Biochemist: The target is the BRCT domain of telomeric repeat-binding factor 2-interacting protein 1 from Danio rerio.

Target sequence: FLDPGGQSMRFYVRPGPTKMQLHPLITSGGGNLCRNQEPGAILLIDPTDATNVTQNTGQKYISTKYILDCVEQNQQLDPNDYAI

Starting minibinder: SKPGPSFLENMMINFIEIMKTSLKGSEAILNAAELLIRVAKKKKADPKLIARVEKQYEEYKARVAAN

The predicted pose of the binder on its target:
């Protein structure tokens, strides 16, 4: 998980089981999982929780499925295809 | 096909190091290793790399069980 400049993509996931599951996948993929929401971090959310988040206008969220699909398809996919 | 190791193969290389350096037992690491191994076999990744990941996974699993 590298940006176009070859730097680690930065992700944020709310604490919980989803964060624990994704942590080793993101790290092994070359990404960085931030402890806090930071400017420039991709905000990952479980699609089952997305209805609560749509109330936060102007905030872009990417489905956690993005990480899993990159693994399953053996390629770094475009995160914009997973926007909620 | 792409030059060099695939996306998944690079993840597998990095994941070996994660399992070697992680001192505490983690169910998430075990689950992630199992996922990577399953997908690697499905996608027919380099069999030598799959064997390396499987070896490290079994060693890590044994360390977790011992603690």
């Amino acid at each position: 998980f590298l940006d176009p400049g070859g730097q680690s993509m930065r992700f944020y996931v709310r604490p919980g089981p989803t964060k624990m599951q994704l942590h080793p996948l993101i790290t092994s993929g070359g990404g960085n999982l931030c402890r806090n929401q930071e400017p420039g971090a991709i905000l990952l959310i479980d699609p089952t929780d997305a209805t609560n988040v749509t109330q936060n206008t102007g905030q872009k969220y990417i489905s956690t499925k993005y990480i899993l699909d990159c693994v399953e398809q053996n390629q770094q996919l475009d995160p914009n295809d997973y926007a909620i | 096909s792409k030059p060099g190791p695939s996306f998944l193969e690079n993840m597998m290389i990095n994941f070996i190091e994660i399992m070697k350096t992680s001192l505490k037992g983690s169910e998430a690491i075990l689950n992630a290793a199992e996922l990577l191994i399953r997908v690697a076999k499905k996608k027919k990744a380099d069999p030598k790399l799959i064997a390396r990941v499987e070896k490290q996974y079994e060693e890590y699993k044994a360390r977790v069980a011992a603690n």

Structural biologist: Every structure and outcome here reflects a computed picture of the interface, not a measurement at the bench.

Biochemist: What does K42->R do in the binder's second helix?

Structural biologist: Predicted affinity stays about the same. Lysine only grazes the target's E72, whereas arginine forms a salt bridge with it and a hydrogen bond to its backbone. Binder I29 also picks up target P24. These extra contacts bring no clear benefit, so the starting design remains the parent.

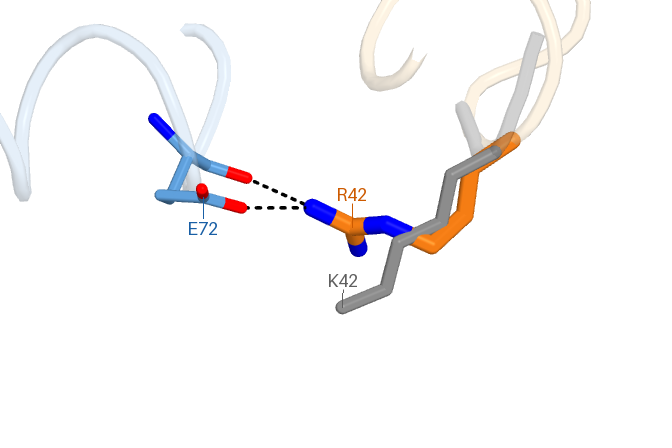
K42->R beside target E72, with the old side chain in gray, the new one in orange and the target in blue. These views use one predicted model apiece and draw its polar contacts as dashes; the description keeps to bonds found in a majority of the models.

Biochemist: And I18->Y, in the first helix?

Structural biologist: There is little change in predicted affinity. Isoleucine rests against target T27 and S28. Tyrosine keeps T27, trades S28 for P24 and hydrogen bonds to target H23. It looks like an even exchange, and I18 stays.

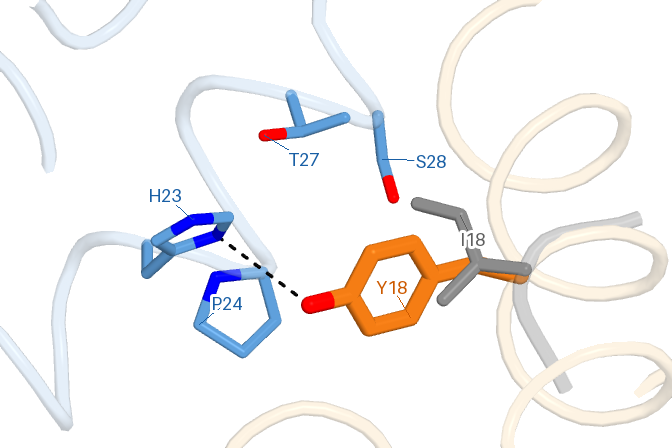
I18->Y with target H23, P24, T27 and S28.

Biochemist: What about F15->I in the first helix together with N67->Q at the C terminus?

Structural biologist: Predicted affinity increases, and this mutant becomes the parent. Phenylalanine touches target P24 and S28, while isoleucine touches only S28. The binder's A28 and I29 now meet target P24, and its L36 leaves target L25. The smaller side chain may let the second helix settle differently. Position 67 has no lasting target contact either way, but neither substitution can be credited alone.

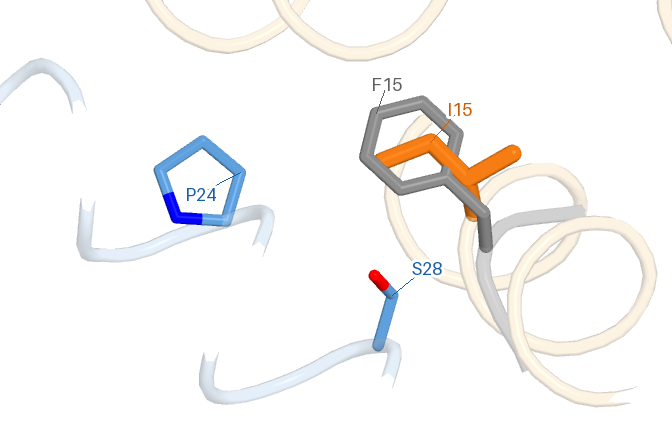
F15->I with target P24 and S28.

Biochemist: How does F7->H in the first helix fare with V39->K in the second?

Structural biologist: Predicted affinity decreases sharply, so both are dropped. In the parent, F7 nestles among target F1, C70, N74, Q75 and Q76, and V39 lies against target V71 and E72. The mutant cannot be placed reliably, so its contacts are unknown. Making both hydrophobic positions polar plausibly undermines that packing.

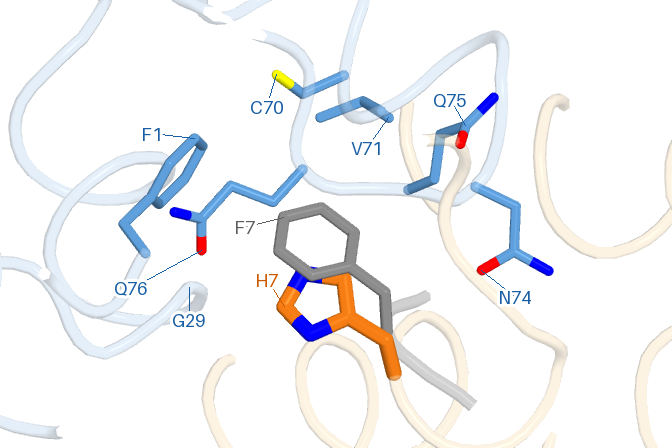
F7->H laid onto the parent's pose, with target F1, C70, N74, Q75 and Q76 among the residues drawn.

Biochemist: Suppose the first helix takes both F7->Y and M11->Y.

Structural biologist: That decreases predicted affinity, and the parent stands. Binder Y7 merely brushes target N74, giving up phenylalanine's broad contact. At position 11, methionine covers target L25, S28, G29 and V71, and tyrosine exchanges L25 for target F1. Binder S6 loses its hydrogen bond to target N74, and binder I15 leaves target S28. The added bulk may displace the helix.

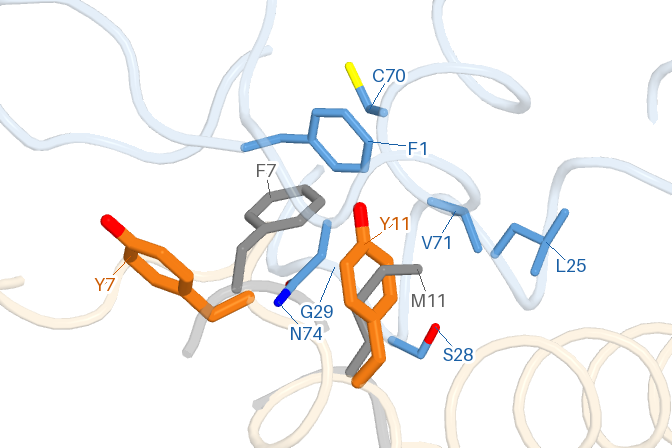
F7->Y and M11->Y with target F1, L25, S28, G29, C70, V71 and N74.

Biochemist: What does K42->R do in the present parent?

Structural biologist: It leaves predicted affinity essentially level. Here the binder's lysine already forms a salt bridge with target E72, and arginine does the same. Either positive side chain seems to serve, and K42 is retained.

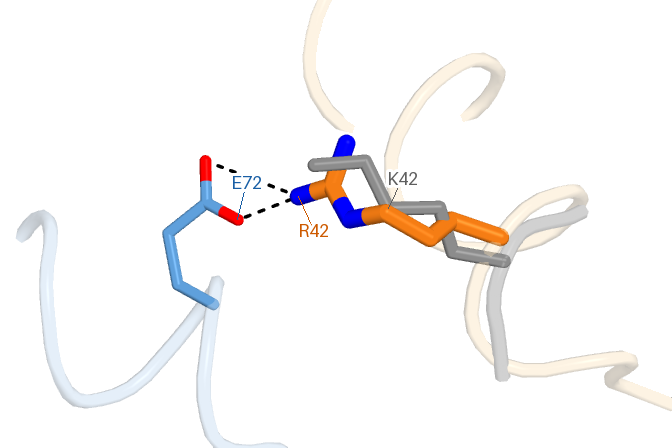
K42->R next to target E72.

Biochemist: And L36->I, in the second helix?

Structural biologist: Predicted affinity hardly moves. Leucine touches target V71 in this parent, while its isomer touches target L25. One hydrophobic contact replaces another, and the parent keeps L36.

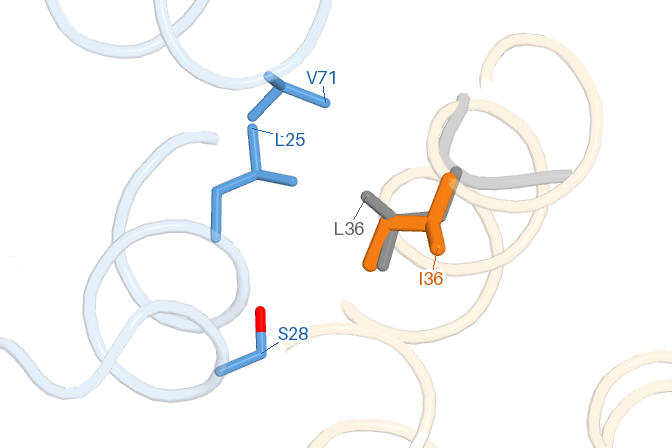
L36->I with target L25, S28 and V71.

Biochemist: What happens with S26->A, near the start of that helix?

Structural biologist: The mutant shows an increase in predicted affinity and becomes the parent. Neither side chain is in steady contact with the target, so the contacts don't explain it. Alanine favors helices more than serine does and may stabilize the binder's own fold.

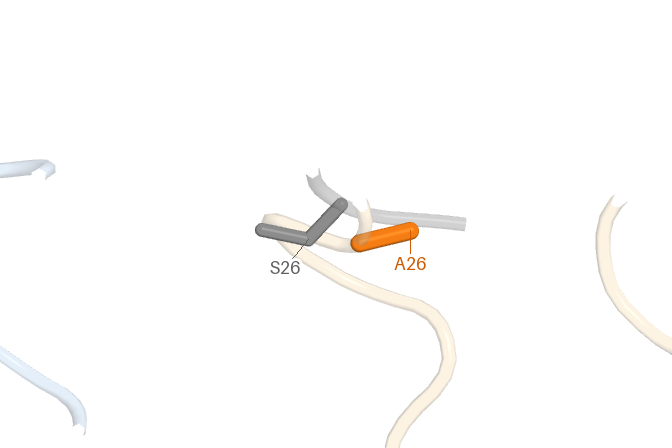
S26->A, with no target residue close enough to draw.

Biochemist: How about F7->E paired with K43->H, at the far end of the second helix?

Structural biologist: Predicted affinity decreases, and neither is kept. Glutamate leaves phenylalanine's site with just a glancing touch on target N74. Binder S6 loses its hydrogen bond to that asparagine, and binder I18 loses target T27. Histidine keeps lysine's contact with target Q73, adding target N74 and a hydrogen bond to the E72 backbone. Losing the aromatic ring probably outweighs those additions, though the pair doesn't separate the effects.

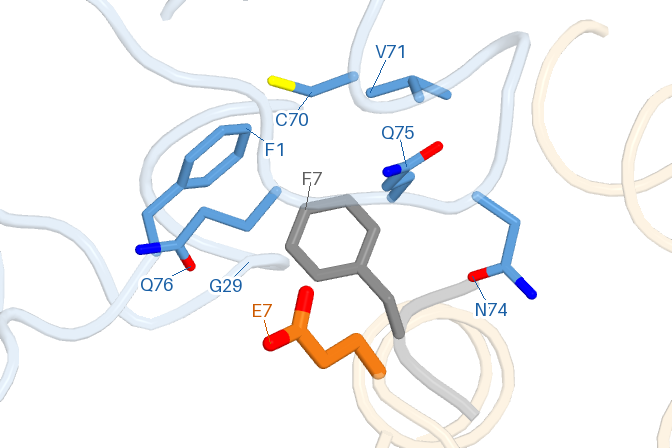
F7->E with target F1, G29, C70, V71, N74, Q75 and Q76.

Biochemist: What does F7->Y do by itself?

Structural biologist: It causes a large decrease in predicted affinity, so F7 stays. Tyrosine still lies against target C70, N74, Q75 and Q76 but no longer meets target F1. Since the only chemical difference is a hydroxyl, I infer that the site lacks either room for it or a suitable polar partner.

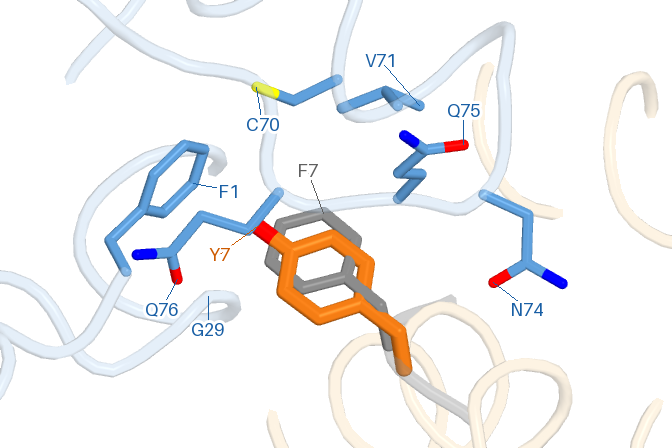
F7->Y amid target F1, G29, C70, V71, N74, Q75 and Q76.

Biochemist: And L35->V with V39->Y, both in the second helix?

Structural biologist: Together they decrease predicted affinity, and the parent is unchanged. Binder L35 spans target L25 and V71, whereas the shorter valine scarcely reaches V71. Tyrosine at 39 keeps the contacts with target V71 and E72. Binder L36 gains target L25, but binder R38 loses its salt bridge to target E72. Lost reach at 35, crowding at 39 or both could be responsible.

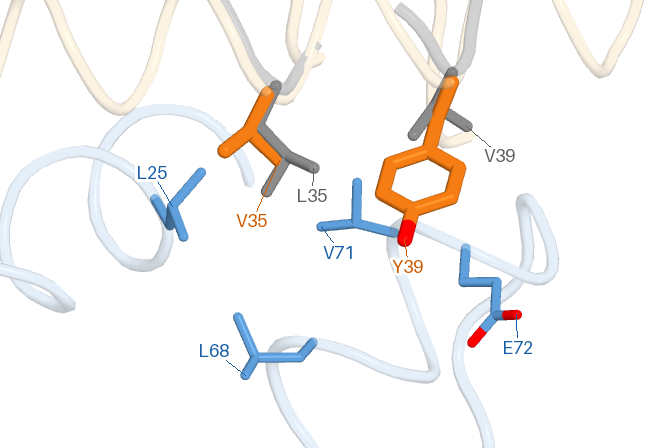
L35->V and V39->Y with target L25, L68, V71 and E72.

Biochemist: What comes of I18->K?

Structural biologist: Predicted affinity is much as before. Lysine keeps the contacts with target T27 and S28, adds target P24 and hydrogen bonds to T27, while binder I15 slips off S28. The position appears exposed enough to accept a charge, but the parent keeps isoleucine.

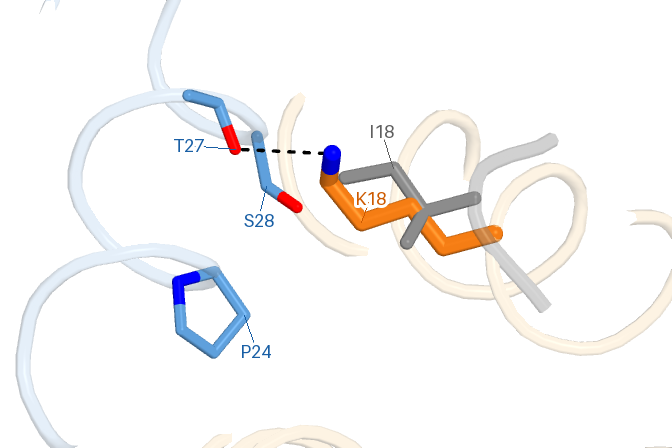
I18->K with target P24, T27 and S28.

Biochemist: How about I15->M in the first helix with E34->K in the second?

Structural biologist: The pair makes no real difference to predicted affinity and isn't carried forward. Methionine reaches target P24 as well as the S28 that isoleucine touches. Position 34 has no consistent contact with the target, whichever charge it bears.

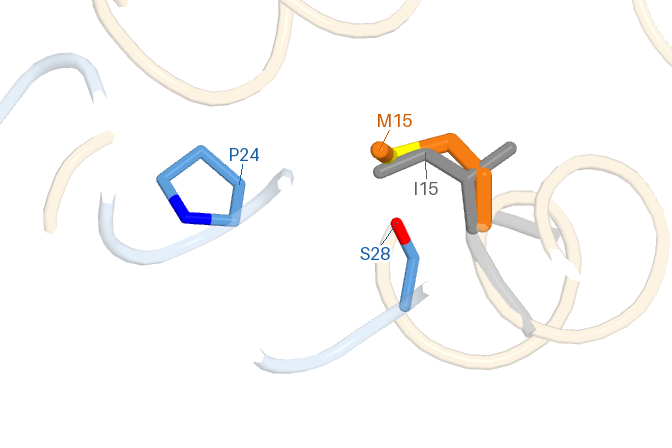
I15->M with target P24 and S28.

Biochemist: And A51->K, in the third helix?

Structural biologist: Predicted affinity holds steady. Neither alanine nor lysine engages the target from here, and both suit a helix, which may be why the swap is tolerated. A51 stays.

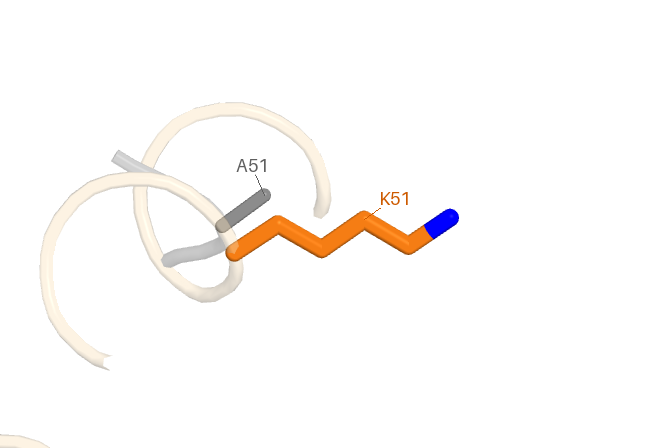
A51->K, with no target residue near enough to show.

Biochemist: What does M11->Y do by itself?

Structural biologist: Predicted affinity decreases steeply, so methionine is retained. Tyrosine keeps the contacts with target L25, S28, G29 and V71, adding target F1 and a hydrogen bond to the L25 backbone. Its neighbors give ground, however: binder S6 loses its hydrogen bond to target N74, binder F7 loses target Q76, and binder I15 loses target S28. The rigid ring may wedge the helix out of place where flexible methionine fits.

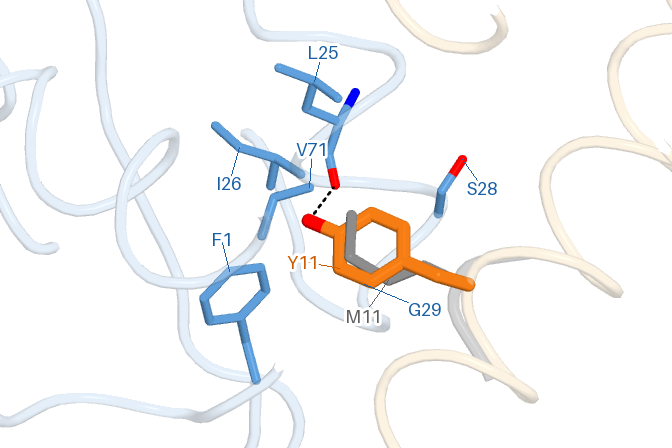
M11->Y with target F1, L25, I26, S28, G29 and V71.

Biochemist: What about P5->Y, in the binder's N-terminal loop?

Structural biologist: Predicted affinity increases, making this mutant the parent. Neither residue holds a contact with the target, so there is no direct explanation at the interface. Replacing proline may free the backbone leading into binder S6 and F7, but that is conjecture.

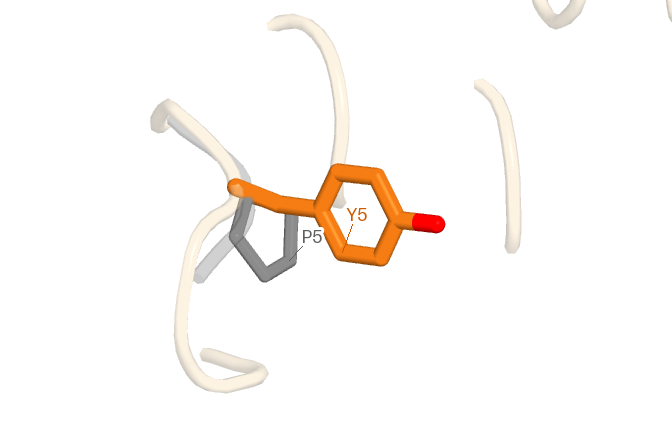
P5->Y, with no target residue within drawing distance.

Biochemist: And I15->M alone on this parent?

Structural biologist: No appreciable shift in predicted affinity follows. Methionine again adds target P24 to the contact with target S28, apparently to no advantage, and I15 stays.

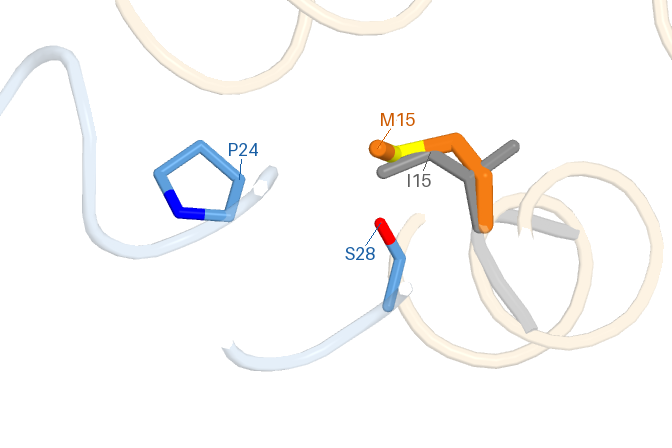
I15->M beside target P24 and S28.

Biochemist: How does M11->N fare with A28->N, in the binder's second helix?

Structural biologist: There is a large decrease in predicted affinity, and both are dropped. Binder N11 hydrogen bonds to target S28 and the G29 backbone but gives up methionine's packing, including that against target L25 and V71. Binder residue 28 moves from target P24 to M20, and binder F7 loses target Q76. Polar bonds may be a poor replacement for hydrophobic cover, although either substitution could contribute.

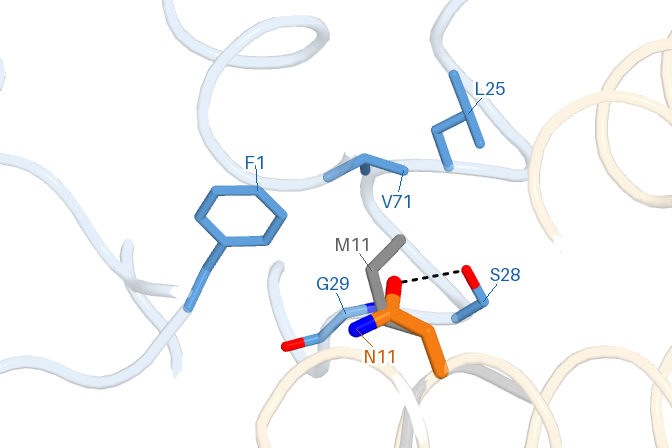
M11->N with target F1, L25, S28, G29 and V71.

Biochemist: Which design comes out best overall?

Structural biologist: The one carrying P5->Y, F15->I, S26->A and N67->Q. Its predicted affinity is far higher than the starting design's, and its interface is modelled with confidence.

Final sequence: SKPGYSFLENMMINIIEIMKTSLKGAEAILNAAELLIRVAKKKKADPKLIARVEKQYEEYKARVAAQ

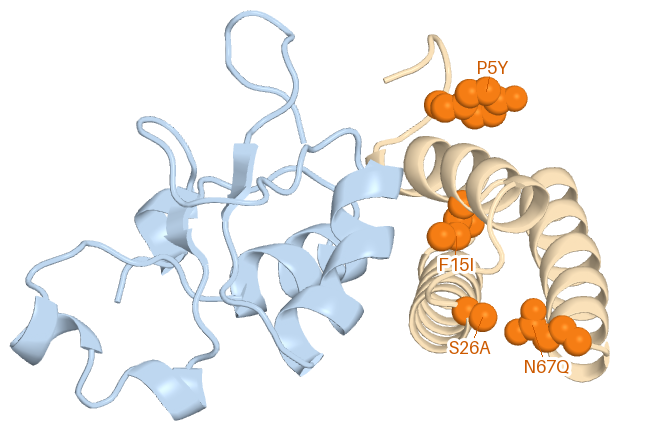
The final complex, with the target in pale blue, the binder in pale orange and side chains that differ from the start as orange spheres.

Biochemist: So what does this target want from a binder?

Structural biologist: The predictions favor closely fitted hydrophobic side chains on two helices. On the first, they favor phenylalanine at 7, among target F1, C70 and N74 to Q76, and flexible methionine at 11, across target L25, S28, G29 and V71. Hydrogen bonds frame these, from binder S6 and the backbone of binder F7 and L8 to target N74, and from binder N14 to the backbone of target S28.

On the second helix, the favored design sets alanines 28 and 32 against target P24, leucine 35 across target L25 and V71, and valine 39 against target V71 and E72. Lysine or arginine at 42 can pair with that glutamate. Binder positions 15, 18 and 36 allow some latitude: isoleucine or methionine at 15, isoleucine, tyrosine or lysine at 18, and leucine or isoleucine at 36. Away from the contacts, the predictions prefer tyrosine at 5 and alanine at 26.

They argue most clearly against tyrosine at 7 or 11. Histidine or glutamate at 7, asparagine at 11 or 28, valine at 35, and lysine or tyrosine at 39 also deserve caution, though that evidence comes only from paired substitutions. An added hydrogen bond or contact is no assurance of higher predicted affinity, especially when the packing around binder F7 and M11 is disturbed.